Engineer: The target is a bacterial PIN domain-containing protein: MTRYLLDTNVVARFCNPSDVQHQLATNAVSYLLTQQDECFLTAQVLIEFWVVATRPVEVNGLGWTVEQVRNTIDQLIDRFPLVEESSQIFPNWLNLATTSKVKGKRIHDIRILAVMLAHEITHLLTFNPNDFTTAPSAAPEAIASNITIVHLQELATSELDKR

The starting design is a 74-residue minibinder: MTPEEKHQQAVLRDALDTVESLIEQARKASGAERKRRGYKIRTAMMIVEMKFGNLPEDSAIYYHRLFAEFEPLQ

Predicted structure:
Amino acid sequence: MTRYLLDTNVVARFCNPSDVQHQLATNAVSYLLTQQDECFLTAQVLIEFWVVATRPVEVNGLGWTVEQVRNTIDQLIDRFPLVEESSQIFPNWLNLATTSKVKGKRIHDIRILAVMLAHEITHLLTFNPNDFTTAPSAAPEAIASNITIVHLQELATSELDKR
Amino acid sequence: MTPEEKHQQAVLRDALDTVESLIEQARKASGAERKRRGYKIRTAMMIVEMKFGNLPEDSAIYYHRLFAEFEPLQ
């Protein structure tokens, strides 16, 4: 039983039937369920989803109303466990940020890893693995060996071949 | 039946069989483990609804039976 965090880009496509990668996202999550795996959400992922969902279509958002986004988030947390904010997240983040020497806006990606460590979530499901591979291998060996970035296209390829 | 229709029927059956398997595992579990398995069941049911929309009659009967089996485990 493997514990996965769903990245914002996976959630956004999972929730939007009009997205060209919607089926890829639903197929990937379906595959993990058949493997007896768990899929988790974090507050940060849902906050980022809110931003993407309410952003106007002309600037690459979904153009949804606040009511649509709220209803969608309510459905998501009913289906996927939402991990709690933990006092360990900030110390984990500070240590990872310091040792990875990440600068600028990429620090938000380090927070996702810090949450995963606090909740013993070992796998991240994402469409954009490069957002995490450009972070230096700066975590202690135990942390680096415990986190796997899963490319959604690689996972869902076997499911697409079965379609 | 066309090859495409036959494939969609098989995909739907596999999805419903997944829900049934998850319910059986949850029935054997208790406490926090049952709650965790409940999330998986609700996700699997959500995926059936999202991928297939209006279910054919036989599949709708199956889905509603699974829902009735899951209800007391929540």
């Amino acid at each position: 039983m493997t514990r996965y965090l769903l990245d914002t880009n996976v959630v956004a496509r999972f929730c939007n039937p009009s997205d060209v990668q919607h089926q890829l996202a639903t197929n990937a999550v379906s595959y993990l369920l058949t493997q007896q795996d768990e899929c988790f959400l974090t507050a940060q992922v849902l906050i980022e989803f809110w931003v993407v969902a309410t952003r106007p279509v002309e600037v690459n958002g979904l153009g949804w109303t606040v009511e649509q986004v709220r209803n969608t988030i309510d459905q998501l947390i009913d289906r996927f466990p939402l991990v709690e904010e933990s006092s360990q997240i900030f110390p984990n983040w500070l240590n990872l940020a310091t040792t990875s020497k990440v600068k600028g806006k990429r620090i938000h990606d380090i927070r996702i890893l810090a949450v995963m460590l606090a909740h013993e979530i070992t796998h991240l499901l994402t469409f954009n693995p490069n957002d995490f591979t450009t972070a230096p291998s700066a975590a202690p060996e135990a942390i680096a060996s415990n986190i796997t970035i899963v490319h959604l296209q690689e996972l869902a390829t076997s499911e697409l071949d079965k379609r | 039946m066309t090859p495409e229709e036959k494939h969609q029927q098989a995909v739907l059956r596999d999805a419903l069989d997944t829900v049934e398997s998850l319910i059986e595992q949850a029935r054997k579990a208790s406490g926090a483990e049952r709650k965790r398995r409940g999330y998986k069941i609700r996700t699997a049911m959500m995926i059936v609804e999202m991928k297939f929309g209006n279910l054919p009659e036989d599949s709708a009967i199956y889905y509603h039976r699974l829902f009735a089996e899951f209800e007391p485990l929540q």

How does it sit on the target?

Analyst: Every structure and outcome here is a computed prediction, unverified by measurement. The binder docks through helix 2. Its Tyr39 lies across target Asp78, Arg79, Phe80 and Pro81, and its Arg42 pairs with that aspartate. Binder Thr43, Met46, Ile47 and Met50 cover a hydrophobic patch that includes target Phe14, Val29, Leu33 and Phe80. Binder Lys40 and Lys51 add hydrogen bonds at either end.

Engineer: Take the best design so far as the reference. Is the R36H variant worse at binding the target?

Analyst: Yes, it is predicted to be far worse. Binder Arg36, on helix 2, only grazes target Glu38, and with histidine the binder has no reliable placement. So faint a contact does not explain so large a loss. Arg36 stays.

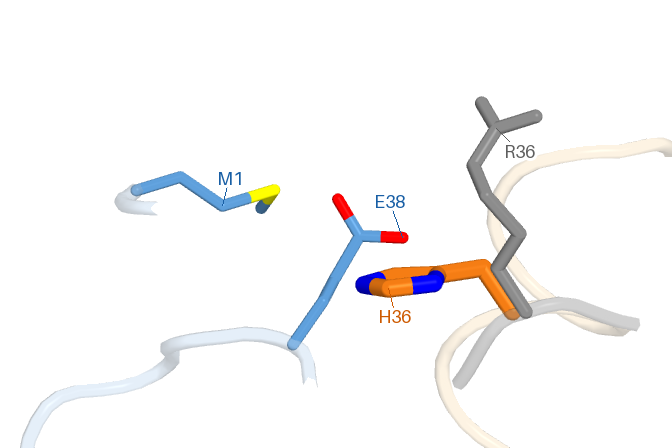
R36H beside target Met1 and Glu38, with the old side chain gray, the new one orange and target residues blue. Dashes in these pictures mark polar contacts in a single prediction; the text goes by what most predictions agree on, which may be fewer bonds.

Engineer: I need a binder at least as good as the reference. Does E49N clear that bar?

Analyst: No, it is predicted to fall short. Binder Glu49, on helix 2, lightly touches target Arg79. The shorter, neutral asparagine may give up a useful attraction to that positive charge, though the variant's pose is too uncertain to tell. Glu49 stays.

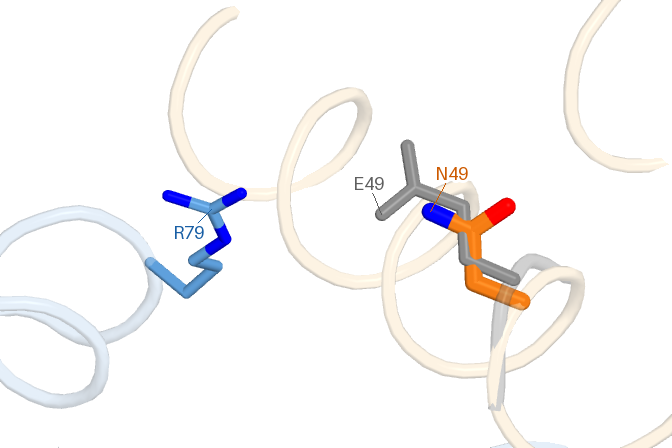
E49N beside target Arg79.

Engineer: Does K40E render the binder less effective?

Analyst: Yes, less effective in the predictions. Binder Lys40, on helix 2, rests against target Leu33 and Glu38 and hydrogen-bonds to the Gln36 backbone. Glutamate cannot donate that bond and might repel Glu38, but there is no dependable pose to check this against. Lys40 stays.

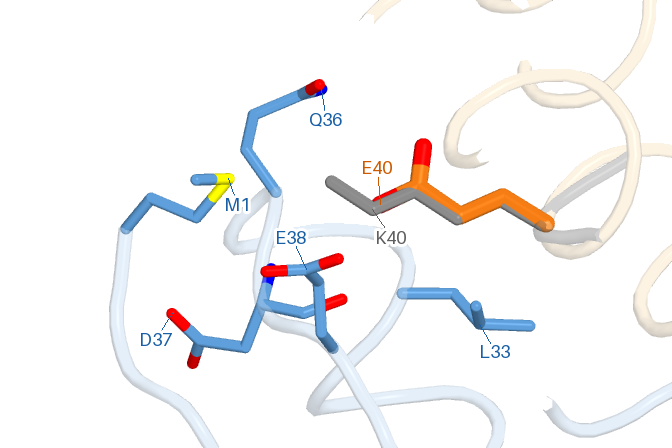
K40E laid onto the earlier design's pose, near target Leu33, Gln36 and Glu38.

Engineer: Is the R42K variant a worse binder than the reference?

Analyst: No, it is predicted to be far better and becomes the reference. On helix 2, lysine does what arginine does: it forms a salt bridge with target Asp78, hydrogen-bonds to its backbone and leans on Arg79.

The differences lie nearby. Binder Glu49 gains a salt bridge with target Arg79, and binder Met46 reaches target Leu76. Binder Lys40 moves its hydrogen bond from the backbone of target Gln36 to that of Leu33, while binder Tyr39 leaves target Asp78. Perhaps the slimmer cation lets its neighbours settle better.

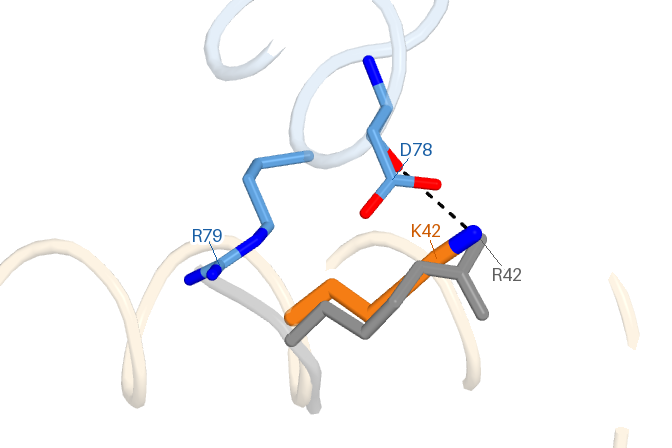
R42K beside target Asp78 and Arg79.

Engineer: Does the A44L variant at least match that reference?

Analyst: Yes, it is predicted to surpass it by a wide margin, so Leu44 is carried forward. Binder Ala44, on helix 2, scarcely reaches target Leu33, whereas leucine sits against both Ser30 and Leu33, plausibly filling spare room beside the target helix.

The pose also shifts, and helix 1 gains contacts. Binder His7 hydrogen-bonds to target Glu159 and touches Leu160, and the backbone of binder Ala10 bonds to target Arg163. Binder Lys40 and Met46 let go of target Leu33 and Leu76, respectively.

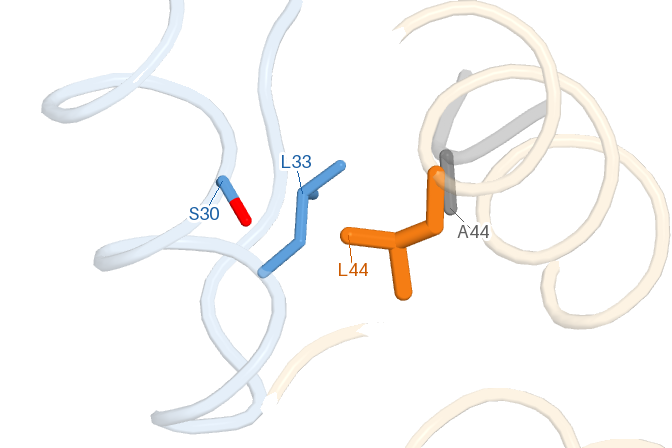
A44L beside target Ser30 and Leu33.

Engineer: Does H7F make the binder less effective?

Analyst: No, it is expected to be about equally effective. Phenylalanine on helix 1 loses the hydrogen bond to target Glu159 but still lies against Glu159 and Leu160, and adds Arg163. The extra packing may offset the lost bond. The reference keeps His7.

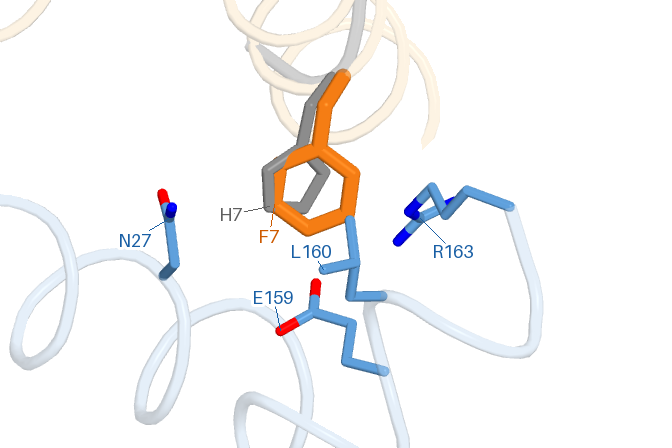
H7F among target Asn27, Glu159, Leu160 and Arg163.

Engineer: Is the I47L variant worse at binding?

Analyst: Yes, it is modelled as worse. Binder Ile47, on helix 2, nestles against target Phe14, Val29 and Ser30. Leucine trades Val29 for Thr26, while binder Met50 comes off target Phe14 and binder Lys42 off target Arg79. New hydrogen bonds from binder Gln8 to target Gln23 and Asn27 apparently do not compensate. Moving the side chain's branch outward may disturb the surrounding fit. Ile47 stays.

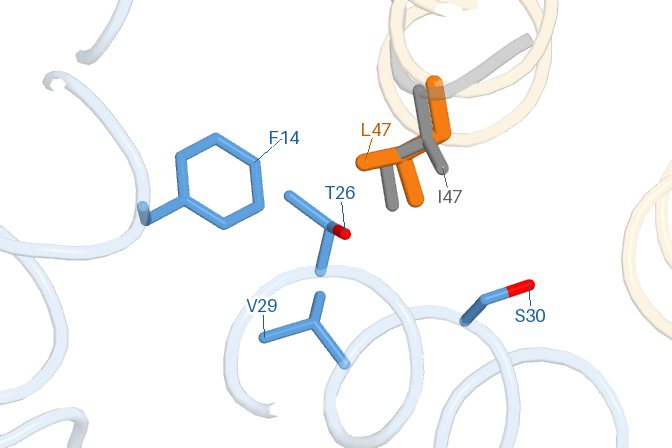
I47L among target Phe14, Thr26, Val29 and Ser30.

Engineer: Does I47P clear the bar set by the reference?

Analyst: No, its predicted binding falls far short. Proline keeps isoleucine's partners and adds target Thr26 and Leu33, but the binder shifts. Despite some gains elsewhere, binder Thr18 loses target Thr34, and binder Tyr39 loses target Asp78. Proline lacks the backbone hydrogen a helix needs, so it probably distorts helix 2. It is not kept.

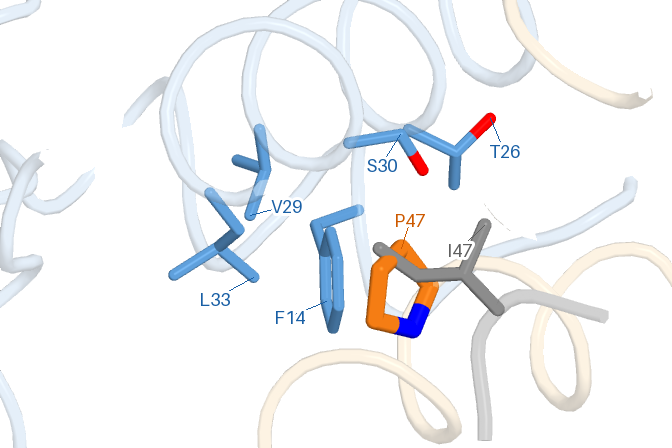
I47P among target Phe14, Thr26, Val29, Ser30 and Leu33.

Engineer: Does D14Q leave the binder less effective?

Analyst: No, about equally effective by prediction. Binder Asp14, on helix 1, forms a salt bridge with target Arg163, while glutamine rests on target Thr34 instead. Binder His7 and Ala10 each lose a hydrogen bond, and binder Gln8 gains one to target Asn27. The salt bridge seems replaceable, but Asp14 stays.

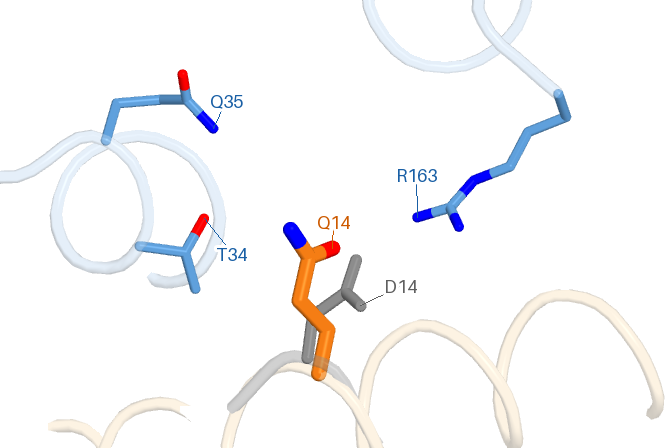
D14Q near target Thr34, Gln35 and Arg163.

Engineer: Is the I47V variant worse than the reference?

Analyst: No, its computed binding is roughly equivalent. Valine touches only target Phe14, giving up Val29 and Ser30. Like isoleucine, it branches right next to the backbone, which suggests that shape matters more here than the extent of contact. The reference is unchanged.

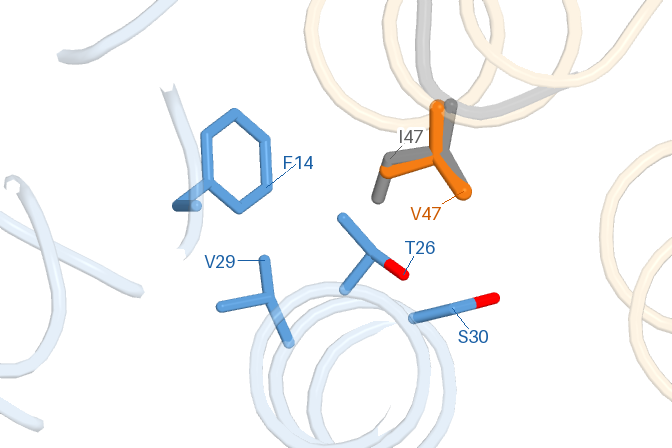
I47V among target Phe14, Thr26, Val29 and Ser30.

Engineer: I need to at least equal the reference. Does K42E do that?

Analyst: No, it is predicted to fall far short. Glutamate still leans on target Arg79 but loses both the salt bridge and the backbone hydrogen bond with target Asp78. Arginine and lysine each supply both, so this site appears to want a positive hydrogen-bond donor. Lys42 stays.

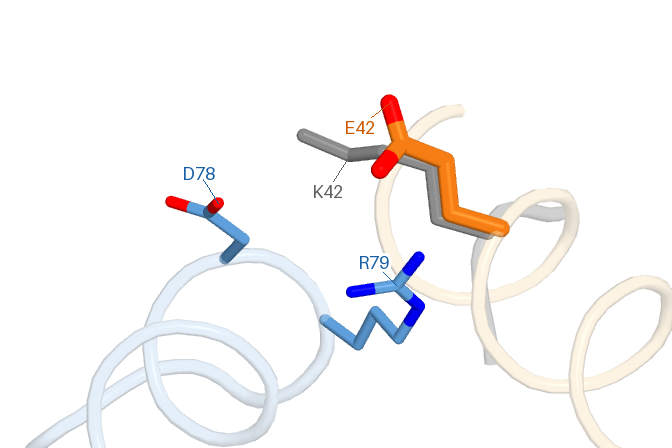
K42E beside target Asp78 and Arg79.

Engineer: Does Y39V render the binder less effective?

Analyst: Yes, much less effective in the predictions. Binder Tyr39 spans target Asp78 through Pro81, but valine reaches only Arg79. Binder Lys42 also loses its hydrogen bond to the target Asp78 backbone and its contact with Arg79, and binder Leu44 leaves target Ser30. A short side chain branched at its base may suit this helical position poorly. Tyr39 stays.

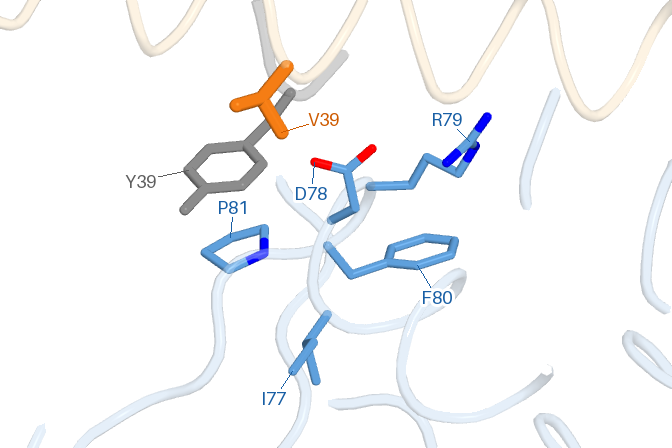
Y39V beside target Asp78, Arg79, Phe80 and Pro81.

Engineer: Is the R36E variant worse at binding the target?

Analyst: No, it is predicted to be about equivalent. Binder Arg36 only brushes target Met1 and Glu38, and glutamate is tolerated even close to the like charge of Glu38. Positive charge therefore seems unnecessary here, and the histidine result, in an earlier design, remains unexplained. Arg36 stays.

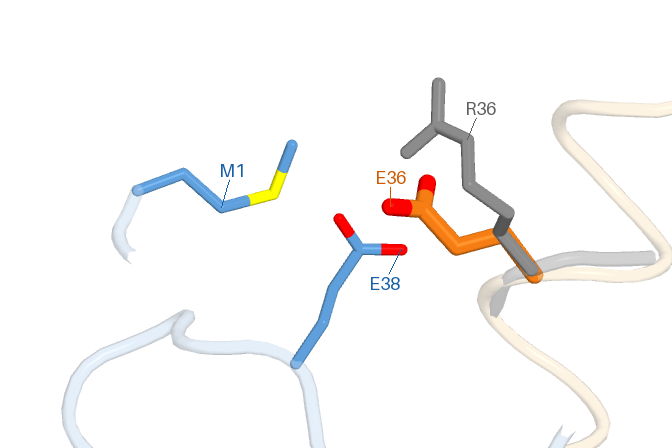
R36E beside target Met1 and Glu38.

Engineer: Does the N54Y variant meet the reference's standard?

Analyst: Yes, and it is predicted to surpass it, becoming the new reference. Binder Asn54, on helix 2, has no consistent contact with the target. Tyrosine just grazes target Gln23, and the bond from the binder Ala10 backbone to target Arg163 disappears. These contacts do not account for the gain.

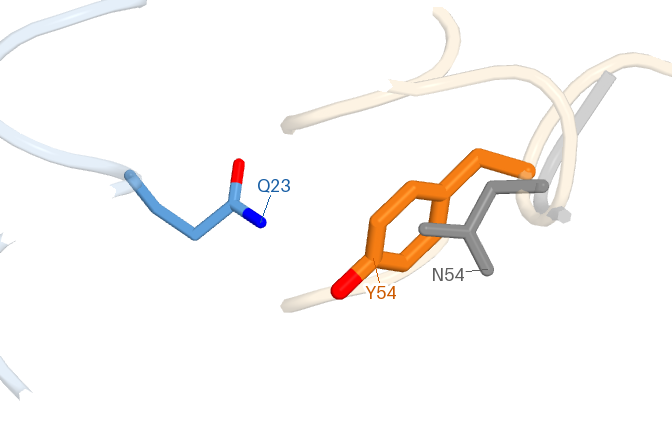
N54Y beside target Gln23.

Engineer: Does Y39Q make the binder less effective?

Analyst: No, it is modelled as about equally effective. Like valine, glutamine touches only target Arg79, and binder Lys42 again loses its bond to the target Asp78 backbone, although binder Ala10 regains its bond to target Arg163. Losing the ring is thus unlikely to explain the valine result alone. Glutamine's greater length and comfort in a helix may matter, though the two variants have different references. Tyr39 stays.

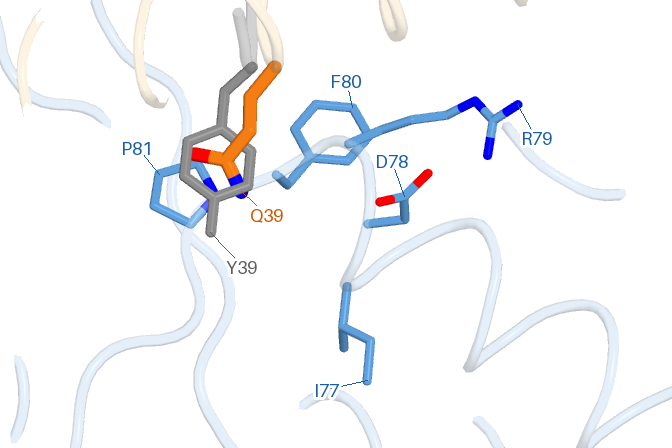
Y39Q beside target Asp78, Arg79, Phe80 and Pro81.

Engineer: Is the K51Y variant a worse binder than the reference?

Analyst: No, the prediction is about the same. Binder Lys51, on helix 2, hydrogen-bonds to target Gln23, Thr26 and Asn27. Tyrosine bonds to target His22 and Thr26 and lies against Gln23 and Thr26. Binder Glu4 and Gln8 pick up bonds to target Gln23, while binder Lys42 slips off target Arg79. One polar network seems to replace another, and Lys51 stays.

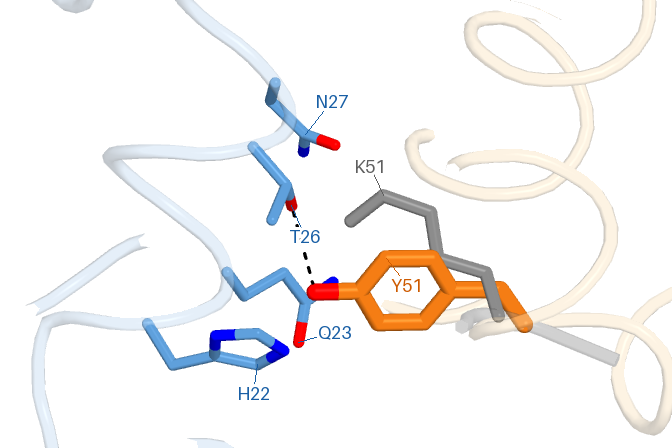
K51Y among target His22, Gln23, Thr26 and Asn27.

Engineer: Which design is best overall?

Analyst: The one with the substitutions R42K, A44L and N54Y. It is predicted to bind far better than the start, with a confidently modelled interface: MTPEEKHQQAVLRDALDTVESLIEQARKASGAERKRRGYKIKTLMMIVEMKFGYLPEDSAIYYHRLFAEFEPLQ

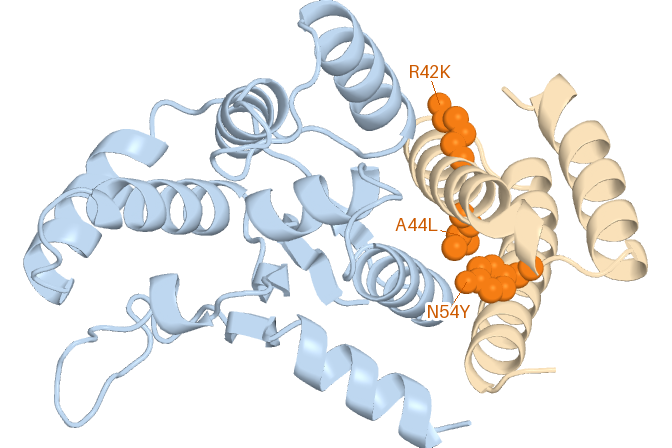
The final complex, with the target pale blue, the binder pale orange and side chains that differ from the start as orange spheres.

Engineer: What does this target want from a binder?

Analyst: The predictions favor a helix with a hydrophobic centre and polar flanks. In the centre, they favor leucine at binder position 44, against target Ser30 and Leu33, and isoleucine or valine at 47, against target Phe14. Binder Thr43, Met46 and Met50 complete that surface, although no variant tests them. Binder His7, Val11 and Thr18 add support from helix 1.

On the flanks, they favor a positive charge at binder position 42 facing target Asp78, with lysine well ahead of arginine. Tyrosine or glutamine suits binder position 39, and a hydrogen-bonding lysine or tyrosine suits 51. Tyrosine is preferred to asparagine at 54, for unclear reasons.

They disfavor glutamate at binder positions 40 and 42, leucine and especially proline at 47, valine at 39, asparagine at 49 and histidine at 36.